Side-chain edits in a minibinder designed against a Chitinophaga sigma factor

The target was an RNA polymerase sigma-70 factor (ECF subfamily) from Chitinophaga.

Target sequence: MTAHSTDIALFHLVKANSIEGFTALYARHWEELYGYAFKILPDKDHVEDVLQELFLHIWDKRDTINIESSVKAYLFKSLKNRIYNFLKANAVKHAHYQVLLNSISSLAEEDTIIEKKEHTKRLLHHLEVLPDKMRRIAKLYLMEGLNIKEISDHLSLSEHTIRNQLNNVRRRLLRK

Starting binder sequence: MTEREYIRRILRVLRAVQRLLRAAKNGGSPSRSELRRRIRELLESSPDNPTLREILRAVLRSL

Predicted structure:
């Protein structure tokens, strides 16, 4: 089982109220998240507090959180948001925190790229198992952004046929 | 005890383990034997959580 598959499985256990899954998810990610936060927050106690609040939030809100791409990207995005809020709340007392706030935007860009790549990989994998005609239509619609009329013109198929194929794609993707 | 309080206790134990392992990595105190002793103390005082206990035992085996 790949690292990505293990993370998804652990997060599904958390959504199923598994304290075992929650404990394993924390233990699996704590060092990487700690190192990241410590680059921004100079105080290890603040880093540990932010990490604790992050994982308490994940448990508290497990029913409403949906991660279909990268659990790691979700954790880093959530961590950055909490660091940002901490720095913002304390910027009056610590003038240099404004410099740190400004640096967070570059970190957000990195996480967005990671999340986008993970989502694209999963979608492409699901598309590859489709029959050839359905796969061609799904790629044009979902990956290249063509509308039904444009696909109809591109493939010389009726719009009705394109809609029927896309409905079949949706049914297959929802079953997974 | 509430579920939230129970989760906080699990996180506190894991935080203690993390601190001990990071101190050992930085090349000094605590020693491996002191680490084992402190992990055993955490194991005996931890909430009844089979997964947490398995993690603590795995850390002991790795030392």
């Amino acid at each position: 089982m790949t690292a990505h598959s293990t993370d998804i499985a652990l997060f599904h256990l958390v959504k199923a109220n598994s304290i075992e899954g929650f404990t394993a998810l924390y233990a699996r990610h704590w060092e990487e998240l700690y190192g990241y936060a410590f680059k921004i927050l100079p105080d290890k106690d603040h880093v540990e507090d932010v990490l604790q609040e992050l994982f308490l939030h994940i448990w508290d809100k497990r029913d409403t959180i949906n991660i279909e791409s990268s659990v790691k990207a979700y954790l880093f995005k959530s961590l950055k948001n909490r660091i940002y809020n901490f720095l913002k709340a304390n910027a009056v007392k610590h003038a240099h925190y404004q410099v740190l706030l400004n640096s967070i935007s570059s970190l957000a860009e990195e996480d967005t790229i990671i999340e986008k790549k993970e989502h694209t990989k999963r979608l492409l994998h699901h598309l590859e198992v489709l029959p050839d005609k359905m796969r061609r239509i799904a790629k044009l619609y979902l990956m290249e952004g063509l509308n039904i009329k444009e696909i109809s013109d591109h493939l010389s198929l009726s719009e009705h046929t394109i809609r029927n194929q896309l409905n079949n794609v949706r049914r297959r993707l929802l079953r997974k | 005890m509430t579920e939230r309080e129970y989760i906080r206790r699990i996180l506190r134990v894991l935080r203690a383990v993390q601190r001990l392992l990071r101190a050992a990595k930085n090349g000094g105190s605590p020693s491996r034997s002191e680490l084992r002793r402190r992990i055993r103390e955490l194991l005996e005082s931890s909430p009844d959580n089979p997964t947490l206990r398995e993690i603590l035992r795995a850390v002991l085996r790795s030392l």

Every structure and effect below was computed, not measured, and comes from comparing predicted complexes.

Mutant 1. E3D/L14I/V17H/T51S ranked far lower than the starting design. In the starting binder, Glu3 had formed a hydrogen bond with target Trp59 and a salt bridge with Arg62. Binder Leu14 had rested against target Tyr26 and Trp30, Val17 against Trp30, and Thr51 against Glu20 and Thr23. The mutant could not be placed reliably on the target, so the damage could not be traced to any one edit. The starting design remained the running best.

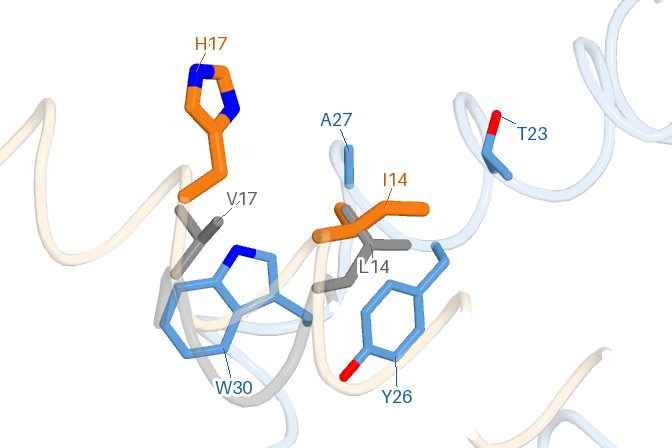
L14I and V17H near target Thr23, Tyr26, Ala27 and Trp30, with old side chains in gray, new ones in orange and target residues in blue. Each close-up shows one of several predicted models, with close polar atoms joined by dashes; the text counts only contacts that most of the models share.

Mutant 2. K25R was computed to be favorable and was carried forward. Near the end of the binder's first helix, Lys25 had only grazed target Glu31, whereas Arg25 formed a salt bridge with it. The longer reach and broader charged group of arginine probably made this pairing easier. Binder Gln18 also gained a hydrogen bond to the backbone of target Trp30 and a contact with Tyr34, and binder Ile55 met target Ala27.

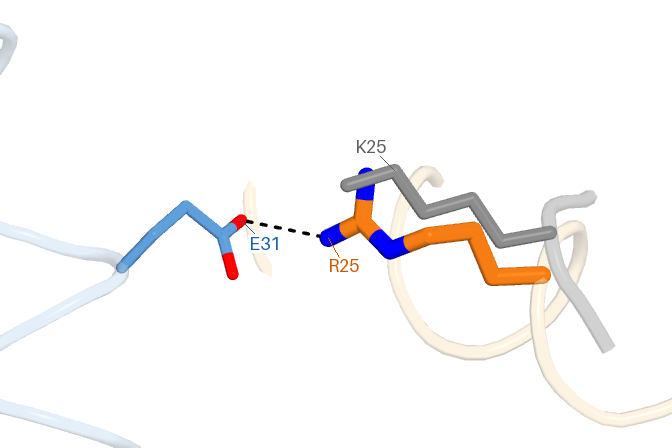
K25R beside target Glu31.

Mutant 3. R12K/R15F/G27F/E54R ranked higher than the running best and replaced it. In the middle of the first helix, binder Arg15 had paired with target Glu48 and Asp49. Phe15 gave up those salt bridges and settled among target Trp30, Tyr34, Val47, Glu48 and Leu51, a largely nonpolar patch suited to an aromatic ring.

The other edited positions had previously made no lasting contact. Phe27 now reached target Thr120, Leu124 and Met143, Arg54 in the third helix paired with target Glu20, and Lys12 brushed target Glu48 and Gln52. The binder also moved, and its Leu14 and Val17 left target Trp30. Added nonpolar burial was a plausible source of the gain, but no edit was tested alone.

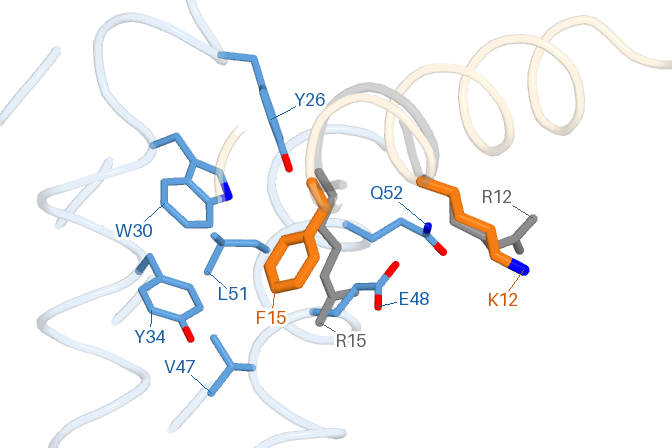
R15F and R12K near target Trp30, Tyr34, Val47, Glu48, Leu51 and Gln52, with the old binder superimposed on the new pose.

Mutant 4. I7W/I10Y/F15M/R38H was predicted to be very harmful and was discarded. Binder Ile7 had fitted among target Ile19, Phe22, Leu56 and Trp59, but the bulkier Trp7 retained only Ile19 and Trp59. Met15 touched target Tyr26 and Glu48, abandoning most of the patch that phenylalanine had covered. In the second helix, His38 lost the salt bridge that Arg38 had made with target Glu144. A new hydrogen bond from binder Tyr10 to target Thr23 evidently did not offset these changes.

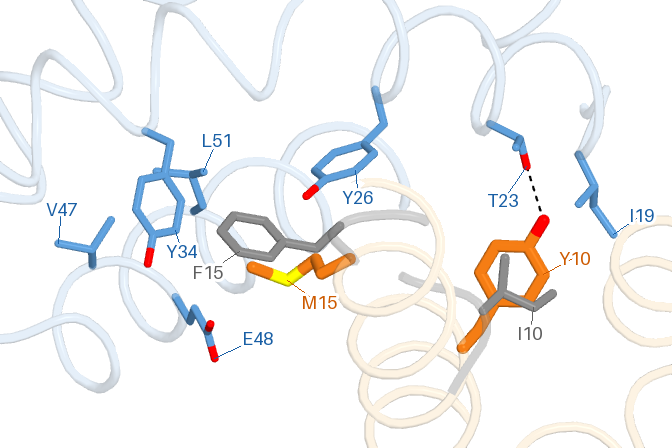
F15M and I10Y near target Ile19, Thr23, Tyr26, Tyr34, Val47, Glu48 and Leu51.

Mutant 5. R8K ranked far lower than the running best, even though the charge was conserved. Binder Arg8, in the first helix, had lain against target Gln52 and Leu56, and Lys8 kept only Leu56. Further along, binder Gln18 lost target Ala27 and binder Arg19 lost Trp30 and Glu144, while binder Asn26 and Phe27 found new contacts. Arginine's flat guanidinium group may have helped seat the helix, although the contacts did not fully explain so large a drop.

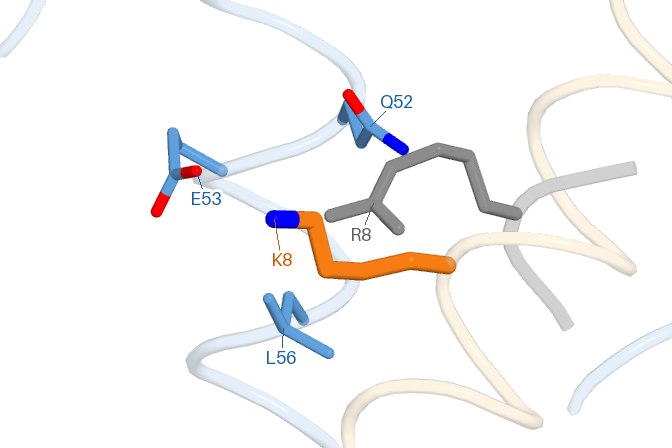
R8K near target Gln52, Glu53 and Leu56.

Mutant 6. Y6L/F15L was computed to be unfavorable and was not kept. Binder Tyr6 had touched target Ile19, which Leu6 no longer did. Leu15 stayed against target Trp30, Tyr34 and Glu48 but lost Val47 and Leu51, suggesting that leucine was too small to fill the space occupied by the ring. The salt bridge from binder Glu3 to target Arg62 also disappeared. The separate costs of the two edits were not resolved.

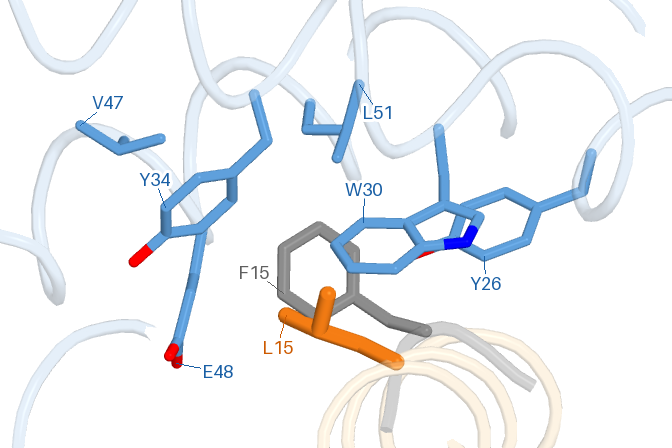
F15L among target Tyr26, Trp30, Tyr34, Val47, Glu48 and Leu51.

Mutant 7. R22Q ranked lower, leaving the running best unchanged. Binder Arg22 had stretched along target Trp30 and Tyr34 and formed a salt bridge with Glu31. The shorter, neutral Gln22 kept Trp30 and touched Leu124 but lost Glu31 and Tyr34, and nearby binder Arg19 lost its salt bridge with target Glu150. Arginine probably suited this site because it could both lie against aromatic rings and pair with an acid.

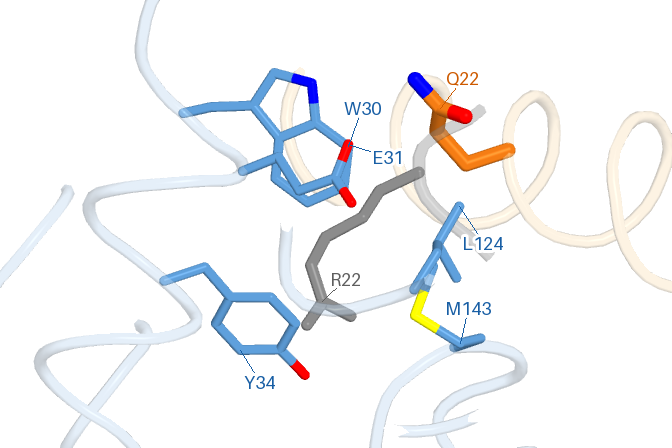
R22Q near target Trp30, Glu31, Tyr34, Leu124 and Met143.

Mutant 8. For R4V/R54D, the computed effect was strongly unfavorable, and neither edit was retained. Binder Arg4 had formed salt bridges with target Glu53 and Asp60 while leaning on Leu56, and Val4 kept only a faint contact with Leu56. Asp54 made no persistent contact where Arg54 had paired with target Glu20. The binder changed position as well. Both edits removed positive charge facing acidic target residues, which was the likely cause of the decline.

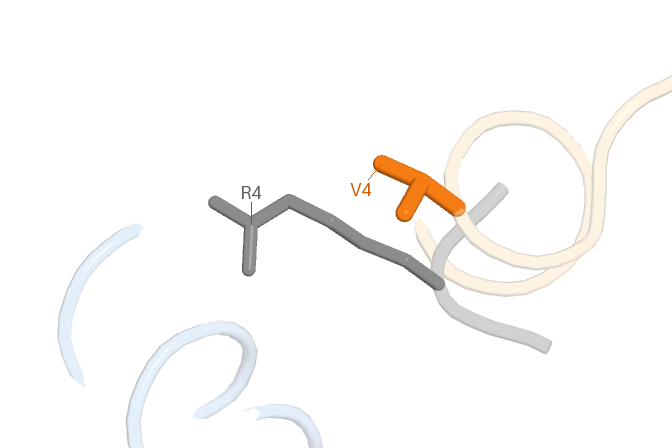
R4V, with the old binder superimposed on the new pose and no target residue near enough to be drawn.

Mutant 9. I7A/K12R/L14F/F15L ranked far below the running best and was rejected. No dependable complex was predicted, so only the former contacts could be assessed. Alanine removed most of the binder side chain that had sat among target Ile19, Phe22, Leu56 and Trp59, and leucine again replaced the ring at position 15. Phe14 added bulk where Leu14 had met target Thr23 and Tyr26, while K12R restored the starting residue at a marginal contact. Disrupted nonpolar packing was a reasonable but untested explanation.

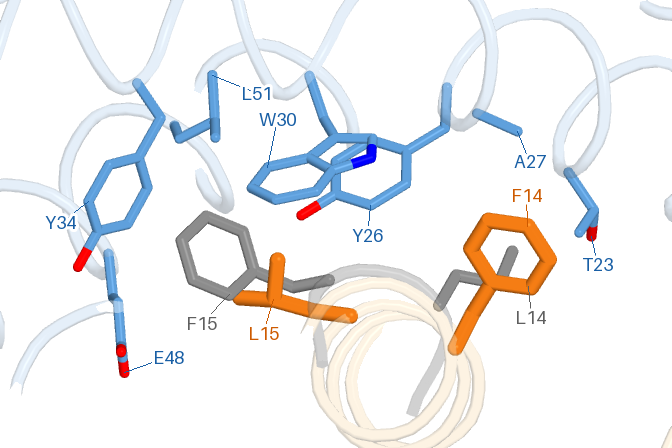
F15L and L14F near target Thr23, Tyr26, Ala27, Trp30, Tyr34, Glu48 and Leu51.

Mutant 10. E3R/Q18N was predicted to be strongly harmful and was also dropped. Binder Glu3 had rested on target Trp59 and paired with Arg62, whereas Arg3 put a positive charge next to that same arginine. Shortening binder Gln18 to asparagine kept target Trp30 but exchanged Ala27 for a hydrogen bond with Tyr26. Binder Phe15 and Arg19 both lost target Trp30. Either charge repulsion or the disturbance around Trp30 could have contributed.

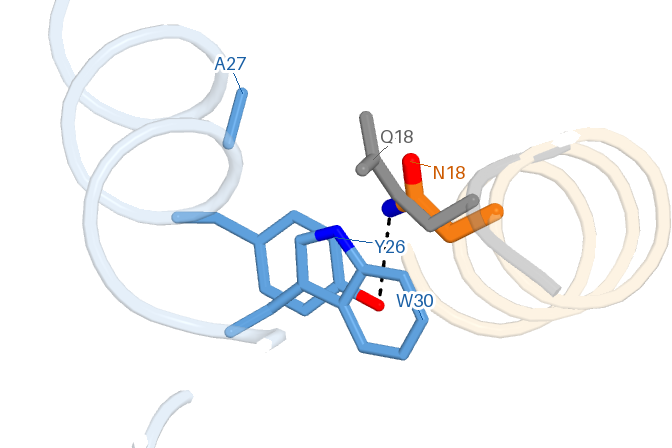
Q18N near target Tyr26, Ala27 and Trp30.

Mutant 11. L11Y, a single edit, ranked far lower and was not adopted. Binder Leu11 had occupied a central spot in the interface, enclosed by target Phe22, Tyr26, Gln52, Phe55 and Leu56. With tyrosine there, the prediction gave no trustworthy binding arrangement. The pocket was probably too tight for the larger ring and a poor environment for its hydroxyl group.

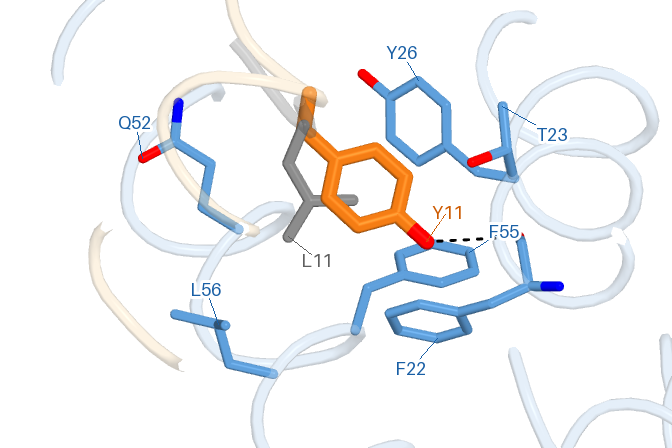
L11Y among target Phe22, Thr23, Tyr26, Gln52, Phe55 and Leu56.

Mutant 12. R19L/L43I was predicted to be helpful and became the running best. Binder Arg19 had extended past target Trp30 toward Glu144, Gly145 and Leu146, making backbone hydrogen bonds and a salt bridge with Glu150. Leu19 instead nestled against target Trp30, Tyr34 and Lys44, extending the nonpolar surface one helical turn from binder Phe15. Binder Phe27 lost target Thr120, and binder Arg38 lost Glu144. Compact packing may have outweighed the lost polar bonds. Position 43, in the second helix, stayed clear of the target, so R19L was the likelier contributor, though it was not isolated.

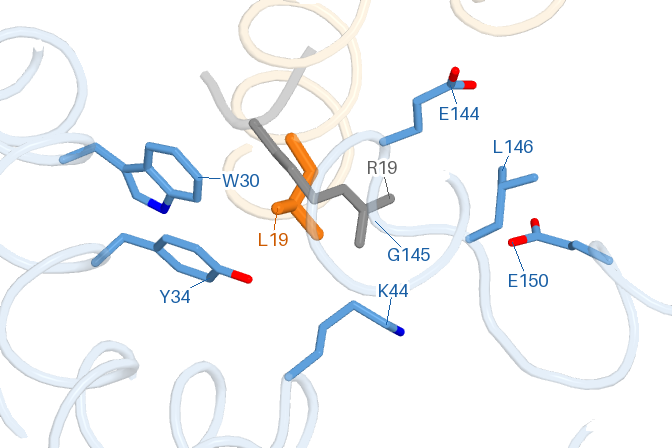
R19L near target Trp30, Tyr34, Lys44, Glu144, Gly145, Leu146 and Glu150.

Mutant 13. M1P ranked about level with the running best and was not carried forward. Neither methionine nor proline at the binder's amino terminus made a lasting contact with the target. Proline can disrupt the middle of a helix, but here it preceded the first helix, which probably explained the tolerance.

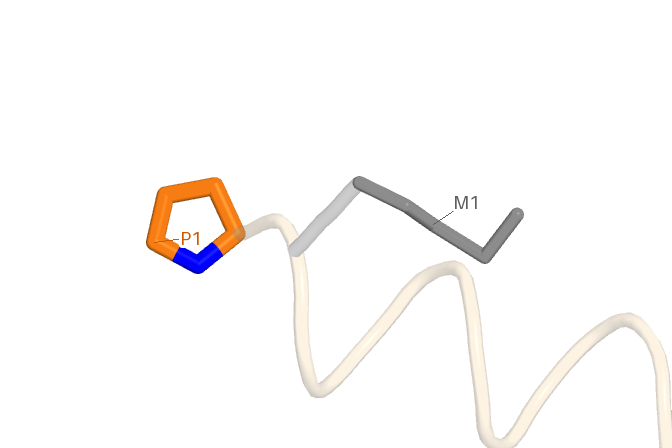
M1P, with the old binder superimposed on the new pose and no target residue within drawing range.

Mutant 14. A16V/I55V was predicted to be harmless but offered no clear gain, so the running best stood. Binder position 16 remained out of contact, and Val55 in the third helix touched target Thr23 as Ile55 had. Binder Arg8 gained a hydrogen bond to target Gln52, while binder Phe15 lost Val47. The slightly smaller side chain at position 55 appeared sufficient.

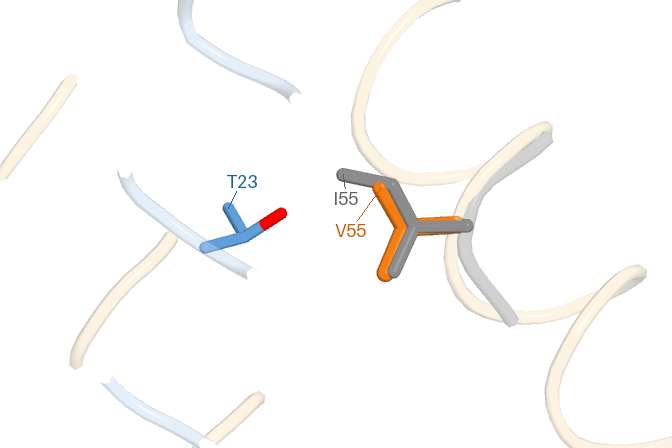
I55V beside target Thr23.

Mutant 15. V13A was computed to be essentially neutral and was not retained. Although binder position 13 lay in the main binding helix, neither valine nor alanine engaged the target there, consistent with the small effect of trimming it.

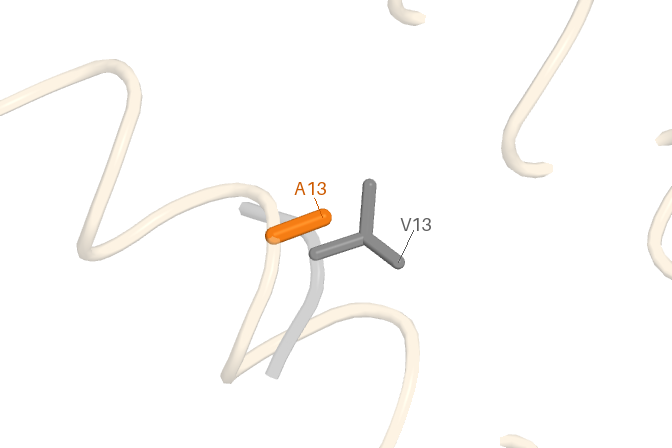
V13A, with no target residue close enough to be drawn.

Mutant 16. Y6N left the ranking about unchanged, and the running best was kept. Binder Tyr6 had touched target Ile19, and Asn6 gave up that contact at no evident cost. The contact therefore seemed dispensable, which pointed to F15L as the more probable liability in mutant 6, although that mutant had a slightly different parent.

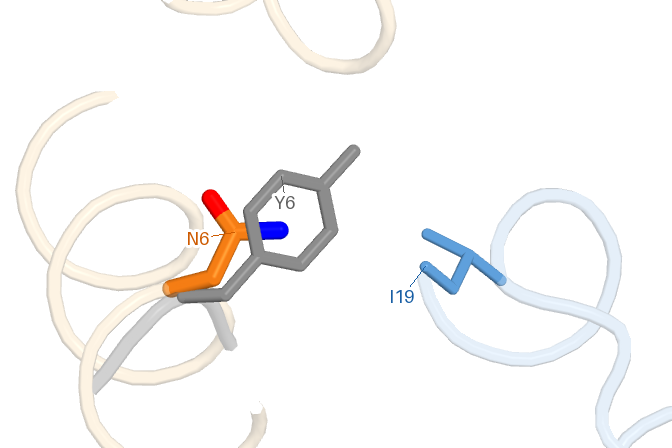
Y6N near target Ile19.

The best design overall was mutant 12, which carried R12K/R15F/R19L/K25R/G27F/L43I/E54R relative to the start. It ranked far higher than the starting design, and its interface was predicted with confidence.

Final binder sequence: MTEREYIRRILKVLFAVQLLLRAARNFGSPSRSELRRRIRELIESSPDNPTLRRILRAVLRSL

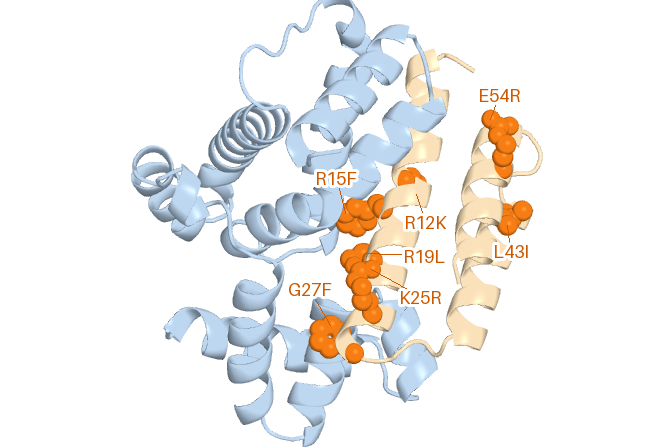
The whole final complex, with the target in pale blue, the binder in pale orange and side chains that differ from the start as orange spheres.

The predictions favored a binder whose first helix laid well-fitted nonpolar side chains along the target's aromatic surface. Binder Ile7 and Leu11 filled the region around target Phe22, Phe55, Leu56 and Trp59, with Leu14 against Tyr26. Binder Phe15 and Leu19 covered target Trp30 and Tyr34, with Gln18 alongside, and Phe27 reached Leu124 and Met143. Around this core, the predictions favored complementary charges: an acid at binder position 3 facing target Arg62, arginine at 4 facing Glu53 and Asp60, and arginines at 22 and 25 facing Glu31. Arginine was also preferred to lysine at position 8, against target Gln52 and Leu56.

The clearest changes to avoid, each tested alone, were tyrosine at binder position 11, lysine at 8 and glutamine at 22. Combined edits also argued, less directly, against a much larger or smaller residue at 7, leucine or methionine at 15, a positive charge at 3 and loss of the positive charges at 4 and 54. Binder positions 1, 6, 13, 16 and 55 were predicted to tolerate the substitutions tried.